Q: The target is a restriction endonuclease from Neisseriaceae: MNHQSLFYYANGFRQLHTNFTHKNNQSPHKFILMLAVVALYEKSSLHTEKVVLNDELKQEFERQWALWVQNSHHKMNFGMPLYHMKSEPFWRFHLKPDGETEFANKHRMKTFSSLCEVVEYVELDADLVALFKQPATCQILKDVLLARLFEIL

The starting minibinder is: MEKSFSSMSSSERRKILRKLMKSIAKNLAKRWKDFKEEAESGNFEEAIENYHEKMSDIPSSQKGVYFAATGGSSEEAEEAIKEYLKEIQ

In silico complex, binder last:
């Protein structure tokens, strides 16, 4: 367990880039997405650095959204927040063959379905995945995400 | 209490949930601050152990919300709200 790694990712999670939604409002979407990803690691539905965009991920995002955000002024949108994860250094999209031109066009990347058509999988940093797989550090990272989410809501 | 909660509008339930979330956010911010100070000034493994030992200090009304956030059910989140309502009476 590397404590420099924990602080690096905790700081990254506190500073998720949310400026794609509202001028002067923070968006809960990326925090919900990361809570969904962590939940899948805890359930052993994810075990490697490779995250496939699939129905299980979508359903977990929707479950987390229903718990915390439902009946607020925020609109559930899975596509645009997912696309904008490309701005996070720990999150790398790997595209299907010939998907690069389509992926570069942000106006075509507004829905989960559109992203699934061009994205083969997402790669996470190996050090981050290692932190998710250790209960002690995973709980700390979840608490960081929850604190930021609950401040926004 | 259960009838009162079930008769609430979505807006009223949202206000209660928001109060609970603000309470939890304050506790988590304090826990992060304490952890960071302890970890930066000394033994990282001990800071980790102390962080988890202090999980027992979280009010019982808030523990259900943590469980729901870690992969539990929406029923657990509703139970946490019910516990919060009991706490503020």
């Amino acid at each position: 367990m590397n404590h420099q790694s924990l602080f690096y990712y905790a700081n990254g999670f506190r500073q998720l880039h949310t400026n794609f939604t509202h001028k002067n409002n923070q968006s809960p979407h990326k925090f919900i997405l990361m809570l969904a990803v962590v939940a899948l690691y805890e359930k052993s539905s994810l075990h490697t650095e490779k995250v496939v965009l699939n129905d299980e991920l979508k359903q977990e995002f929707e479950r987390q959204w229903a718990l915390w955000v439902q009946n607020s002024h925020h609109k559930m949108n899975f596509g645009m927040p997912l696309y904008h994860m490309k701005s996070e250094p720990f999150w790398r999209f790997h595209l299907k063959p010939d998907g690069e031109t389509e992926f570069a066009n942000k106006h075509r990347m507004k829905t989960f379905s559109s992203l699934c058509e061009v994205v083969e999988y997402v790669e996470l940093d190996a050090d981050l995945v290692a932190l998710f797989k250790q209960p002690a550090t995973c709980q700390i990272l979840k608490d960081v995400l929850l604190a930021r989410l609950f401040e926004i809501l | 209490m259960e009838k009162s909660f079930s008769s609430m509008s979505s807006s009223e339930r949202r206000k209660i949930l928001r109060k609970l979330m603000k309470s939890i956010a304050k506790n988590l911010a304090k826990r992060w601050k304490d952890f960071k100070e302890e970890a930066e000034s000394g033994n990282f493994e001990e800071a980790i152990e102390n962080y988890h030992e202090k999980m027992s200090d979280i009010p019982s009304s808030q523990k259900g919300v943590y469980f729901a956030a870690t992969g539990g059910s929406s029923e657990e989140a509703e139970e946490a709200i019910k516990e919060y309502l009991k706490e503020i009476q």

A: Every effect described rests on a structure prediction model's score for the interface, so structures and outcomes alike are computed, not measured.

Q: The first trial changes the binder from M to R at position 21, in helix 1, where methionine lies against target F150 and L153. What happens?

A: It ranks about level with the start, which remains the running best. Arginine touches the same two residues, so its long hydrocarbon stem probably stands in for methionine.

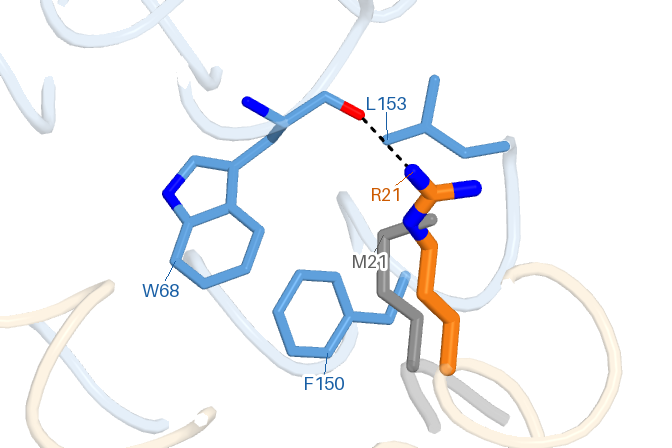
M to R at binder position 21, with the old side chain gray, the new one orange, and target W68, F150 and L153 blue. These views use one predicted model apiece and draw its polar contacts as dashes; the text goes by what most predictions agree on, which may be fewer bonds.

Q: One turn along, binder A25 also touches target F150. What about A to R at position 25?

A: The calculation has no real preference, and alanine stays. Arginine keeps that contact and forms a salt bridge with target E151, but binder K22 and H52 lose hydrogen bonds to the target backbone. Gains and losses may cancel.

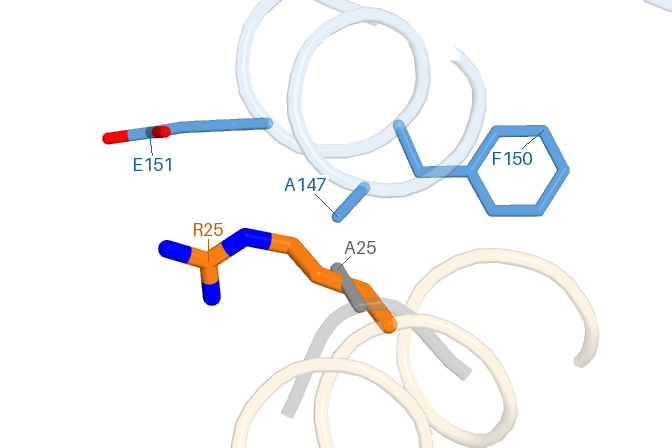
A to R at binder position 25, with target A147, F150 and E151.

Q: Binder G71, at the end of helix 2, grazes target R63. How does G to A at position 71 fare?

A: It is about equal by the score and is not kept. Alanine finds no lasting partner on the target, so its methyl group seems to add little.

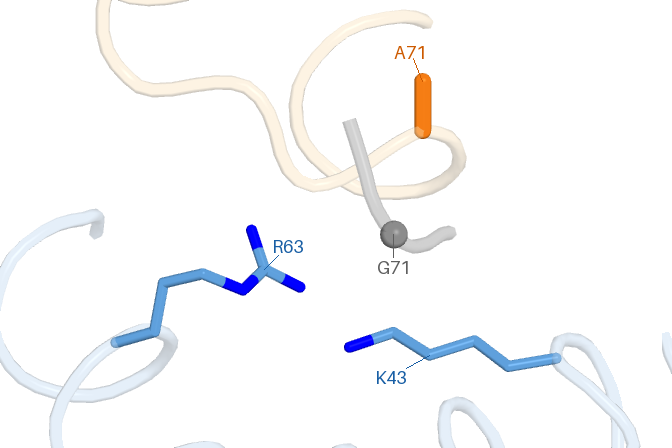
G to A at binder position 71, with target K43 and R63.

Q: Next come R to L at position 18 and G to L at position 71. Binder R18, in helix 1, hydrogen-bonds to the backbone of target L153, while G71 grazes target R63.

A: Predicted binding is essentially unchanged, and the start remains the running best. Binder L18 rests against target L153, perhaps an even trade for the hydrogen bond, and L71 only brushes target K142.

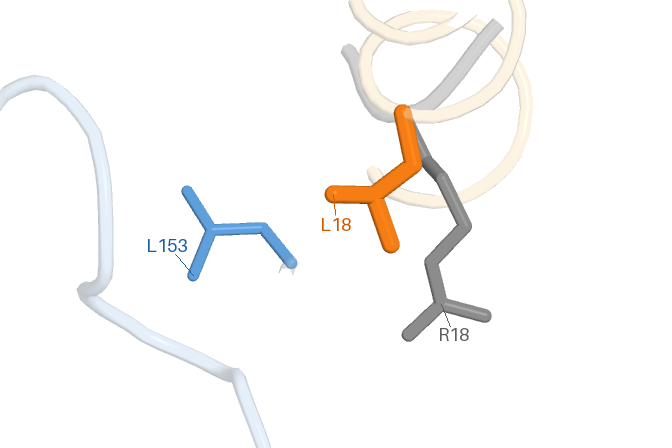
R to L at binder position 18, with target L153.

Q: Binder K36, in helix 1, leans on target F7. What does K to W at position 36 do?

A: It is strongly disfavored by the calculation and is dropped. The binder can no longer be placed reliably, so there are no new contacts to interpret. The rigid indole may be too bulky for a spot that suits flexible lysine.

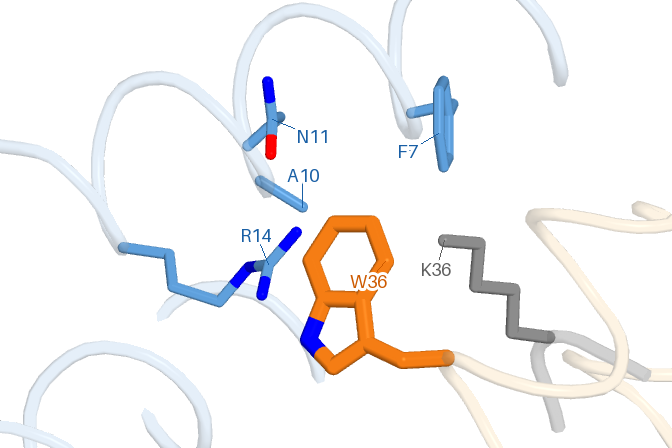
K to W at binder position 36, with target F7, A10, N11 and R14.

Q: In helix 2, a trial combines P to M at position 59 with K to L at position 63. Neither original residue has a consistent contact with the target. What is the result?

A: The pair ranks higher and becomes the running best. Binder L63 now lies against target W68. Binder Y66 also meets that ring and hydrogen-bonds to the backbone of target L67 and W68, while binder R14, V65 and A69 let go of W68. Leucine plausibly suits the aromatic surface better than charged lysine. M59 makes no steady contact, though removing proline may regularize the helix. Neither change can be credited alone.

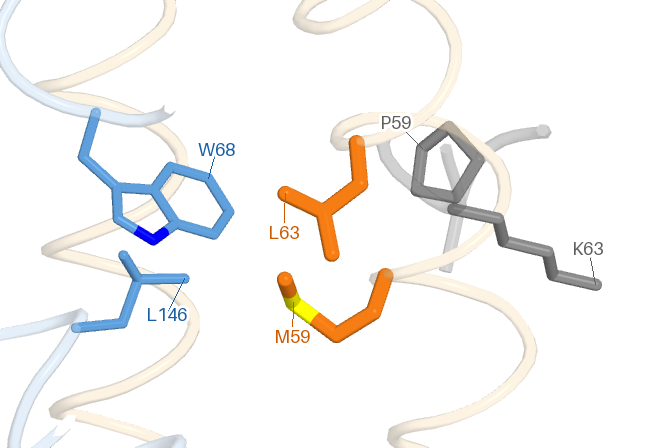
K to L at binder position 63 and P to M at position 59, with target W68 and L146.

Q: On that design, what about Y to E at position 51 with L to T at position 63? Binder Y51, in helix 2, touches target I140 and hydrogen-bonds to D143, and binder L63 touches target W68.

A: This is far inferior by the score, so neither is kept. Binder E51 still reaches target I140, and T63 still reaches target W68, but the bond to D143 disappears and helix 1 loses contacts with target F7 and A147. A carboxylate near that aspartate is probably repelled, and threonine offers less nonpolar surface than leucine. Either could contribute.

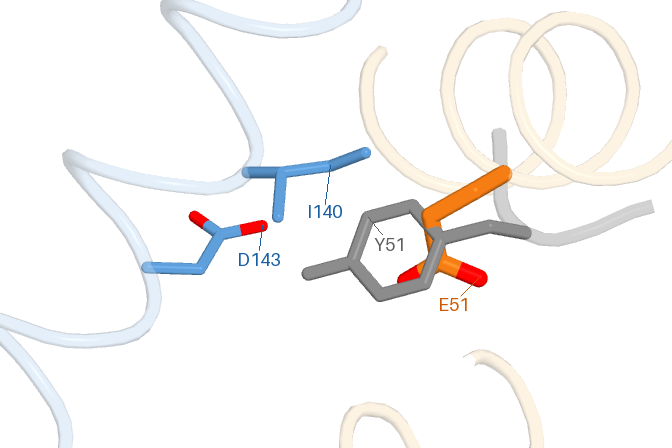
Y to E at binder position 51, with target I140 and D143.

Q: Binder I24, in helix 1, sits against target F150. How does I to V at position 24 compare?

A: It ranks lower, and isoleucine stays. Valine still touches F150, but binder L63 shifts from target W68 to F150, and binder Y66 loses its packing against target Q70 and F150. Removing a single carbon seems to disturb how the neighbors fit.

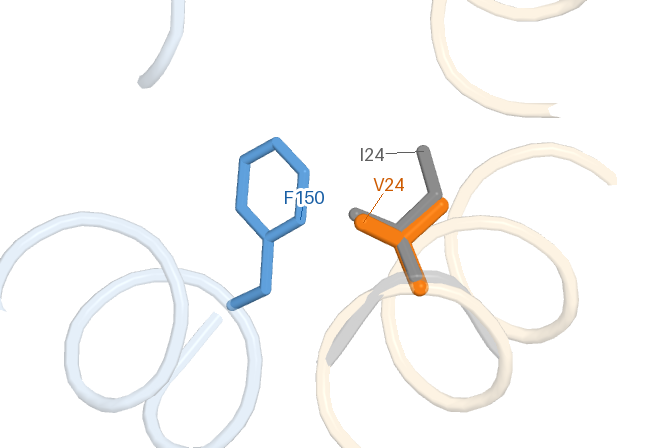
I to V at binder position 24, with target F150.

Q: Suppose I to V at position 24 comes with R to K at position 18. In the running best, I24 touches target F150 and R18 has no stable target contact.

A: The combination is predicted to impair binding and is discarded. Binder K18 only skims target L153, and V24 keeps F150. Binder Y66 loses the same packing as before, and binder T70 leaves target Q70. Valine alone could account for the decline.

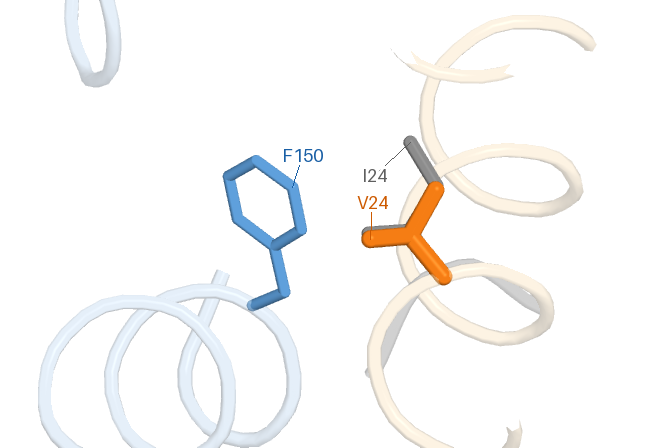
I to V at binder position 24 in the paired trial, with target F150.

Q: What about S to V at position 73, a binder loop residue with no regular target contact?

A: The ranking hardly moves, so serine stays. Valine does not engage the target either, which likely explains the indifference, although binder F67 loses touch with target L67.

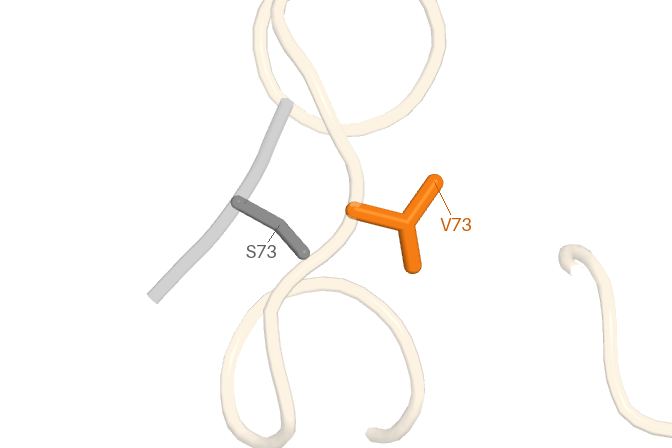
S to V at binder position 73, with the old binder overlaid on the new pose and no target residue near enough to draw.

Q: Binder R14, in helix 1, now only brushes target N71. What follows from R to E at position 14?

A: The change is favored by the calculation and joins M59 and L63 in the running best. Glutamate also just brushes N71, and binder F67 loses its contact with target L67, so the contacts do not explain the gain. A longer-range charge effect is possible, as is an acidic residue suiting the early part of a helix.

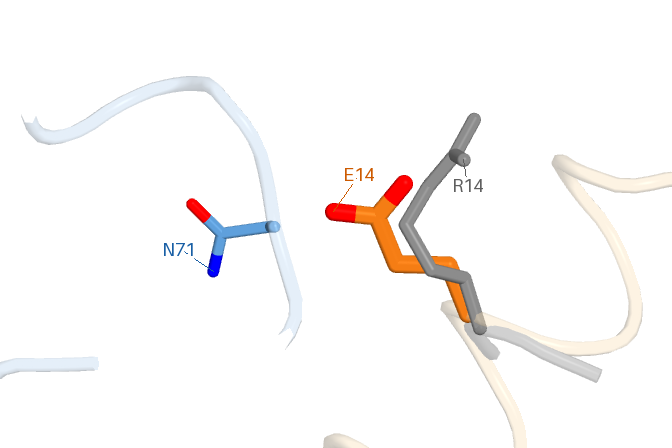
R to E at binder position 14, with target N71.

Q: Binder T70, late in helix 2, rests on target Q70. How does T to D at position 70 do?

A: It ranks far lower and is rejected. Aspartate gains a hydrogen bond to target N71, but binder Y66 loses its bonds to target Q70 and the W68 backbone, and binder L17 parts from Q70. The new bond seems to come at the expense of the wider fit around this target loop.

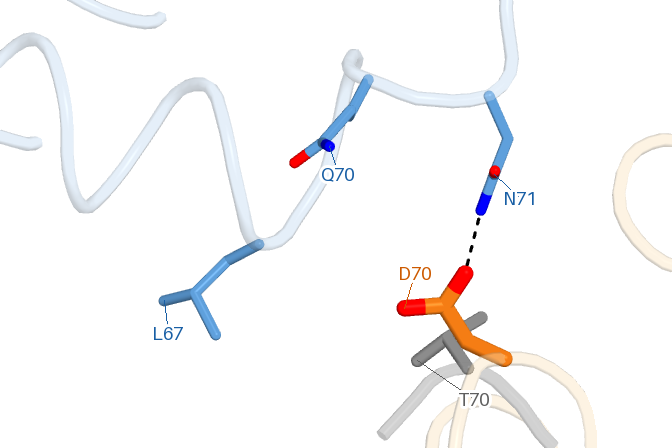
T to D at binder position 70, with target L67, Q70 and N71.

Q: Another trial pairs L to Q at position 28 with L to M at position 63. Binder L28, in helix 1, touches target D143, L146 and A147, and binder L63 touches target W68.

A: The pair roughly ties with the running best, which stands. Binder Q28 keeps D143 and A147 but loses L146, while binder M63 spans target W68, L146 and F150. Methionine's reach may offset the losses, which also include the bond from binder Y66 to target Q70.

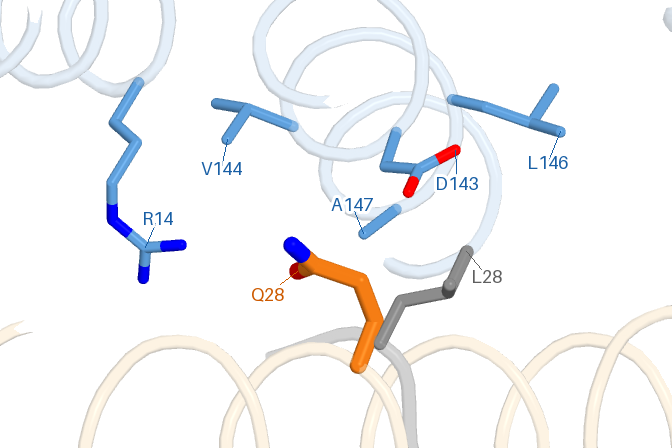
L to Q at binder position 28, with target R14, D143, V144, L146 and A147.

Q: And S to K at position 10 with M to R at position 21? Binder S10, early in helix 1, has no steady partner, while M21 touches target F150 and L153.

A: Together they are inferior by the score and are not kept. Binder K10 grazes target N71 and R21 retains methionine's partners, but binder Y66 loses its bonds to target Q70 and the L67 backbone, and binder L17 leaves Q70. That loosening may be the cost. R21 is neutral in the starting design, so the cause could be K10, the pairing or the altered background.

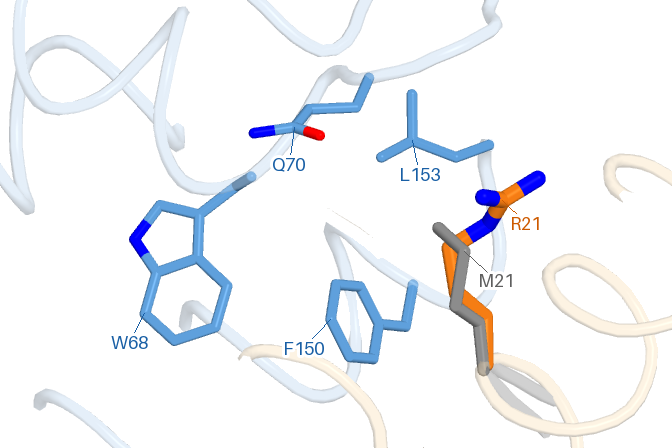
M to R at binder position 21, with target W68, Q70, F150 and L153.

Q: What about I to F at position 24 with A to M at position 25? Both original residues touch target F150, and binder A25 also meets target A147.

A: The calculation heavily disfavors the pair, and both are dropped. No dependable binding pose emerges. Two larger side chains may overcrowd a place where the helices approach closely.

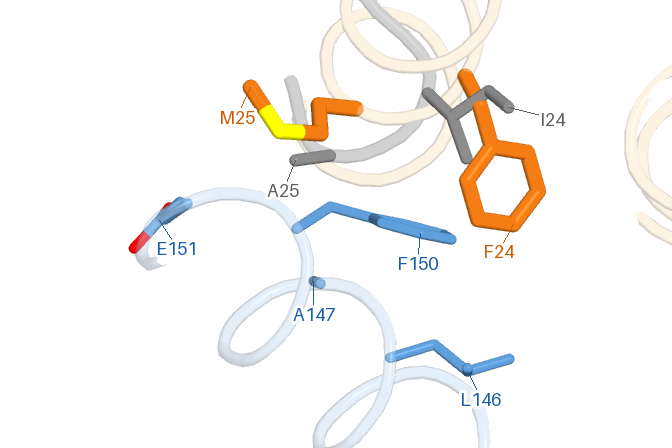
A to M at binder position 25 and I to F at position 24, with target L146, A147, F150 and E151.

Q: How does I to F at position 24 fare alone, replacing the isoleucine against target F150?

A: It is predicted to impair binding greatly, so isoleucine stays. Phenylalanine touches target L146 as well as F150, yet binder L17 and Y66 lose hold of target Q70. This change is enough for a large drop without M25. Since smaller valine also ranks lower, the site appears to need a particular size and shape.

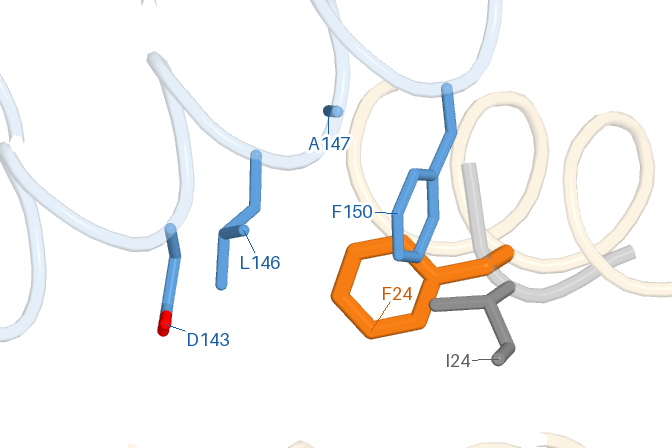
I to F at binder position 24, with target D143, L146, A147 and F150.

Q: Binder R18 makes glancing contact with target L153 in the running best. What does R to H at position 18 do?

A: It ranks about the same and is not adopted. Histidine's contact with L153 is equally faint, suggesting that this position is peripheral.

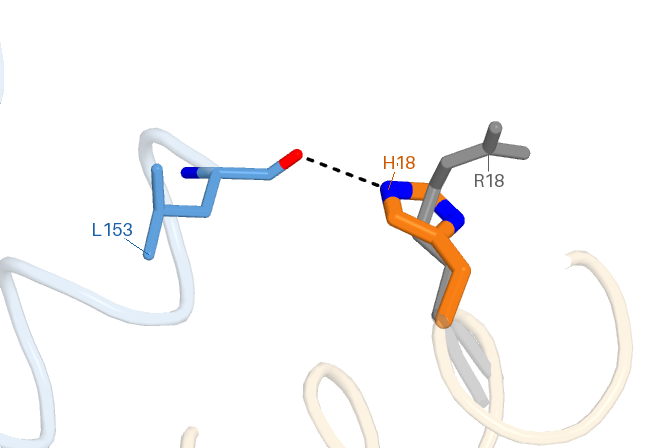
R to H at binder position 18, with target L153.

Q: What about S to K at position 10 with A to D at position 29? Binder S10 has no steady partner, and A29, also in helix 1, lightly touches target A147 and E151.

A: The calculation favors neither version, so the running best holds. Binder D29 forms a salt bridge with target R14, while K10 finds no partner. Binder L17 and Y66 each lose a contact with target Q70, and binder Y51 loses its packing against target D143, which may cancel the bridge's benefit.

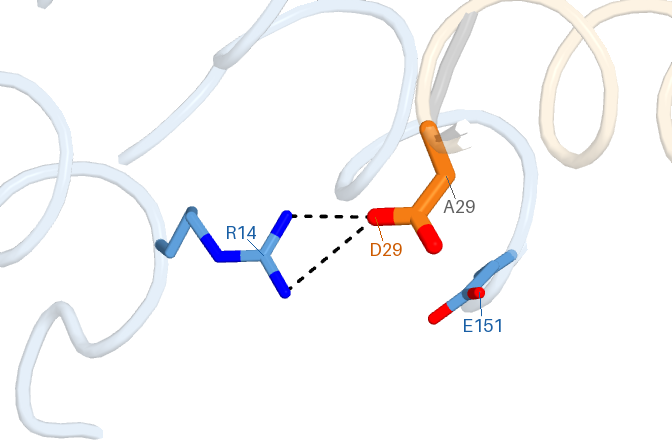
A to D at binder position 29, with target R14 and E151.

Q: Which design is best overall?

A: It carries R to E at position 14, P to M at position 59 and K to L at position 63. It ranks higher than the start, and its interface is predicted with confidence: MEKSFSSMSSSEREKILRKLMKSIAKNLAKRWKDFKEEAESGNFEEAIENYHEKMSDIMSSQLGVYFAATGGSSEEAEEAIKEYLKEIQ

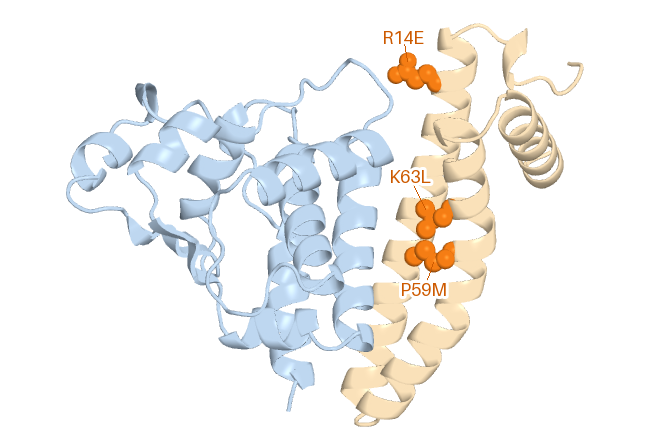
The whole final complex, with the target pale blue, the binder pale orange and the side chains that differ from the start as orange spheres.

Q: What does this target want from a binder?

A: The predictions favor a closely fitted, largely nonpolar face. Binder M21, I24, A25 and L28 cover the target surface around L146, A147, F150 and L153, with isoleucine preferred at position 24. Binder W32, F35 and F44 cover the patch around target L6, F7 and I140, though no trial tests them.

On helix 2, the favored arrangement has tyrosine at position 51 hydrogen-bonding to target D143, and a nonpolar side chain such as leucine at 63 against target W68, alongside methionine in place of proline at 59. Binder Y66 bonds to the backbone of target L67 and W68, and binder T70 rests on target Q70. At the binder's edge, glutamate is preferred to arginine at 14, while positions 18, 71 and 73 appear tolerant.

The predictions argue against valine or phenylalanine at binder position 24, tryptophan at 36, aspartate at 70, glutamate at 51 paired with threonine at 63, and lysine at 10 paired with arginine at 21. They do not reward the added salt bridges or hydrogen bond that come with lost contacts at positions 25, 29 and 70, and instead favor preserving the surrounding fit.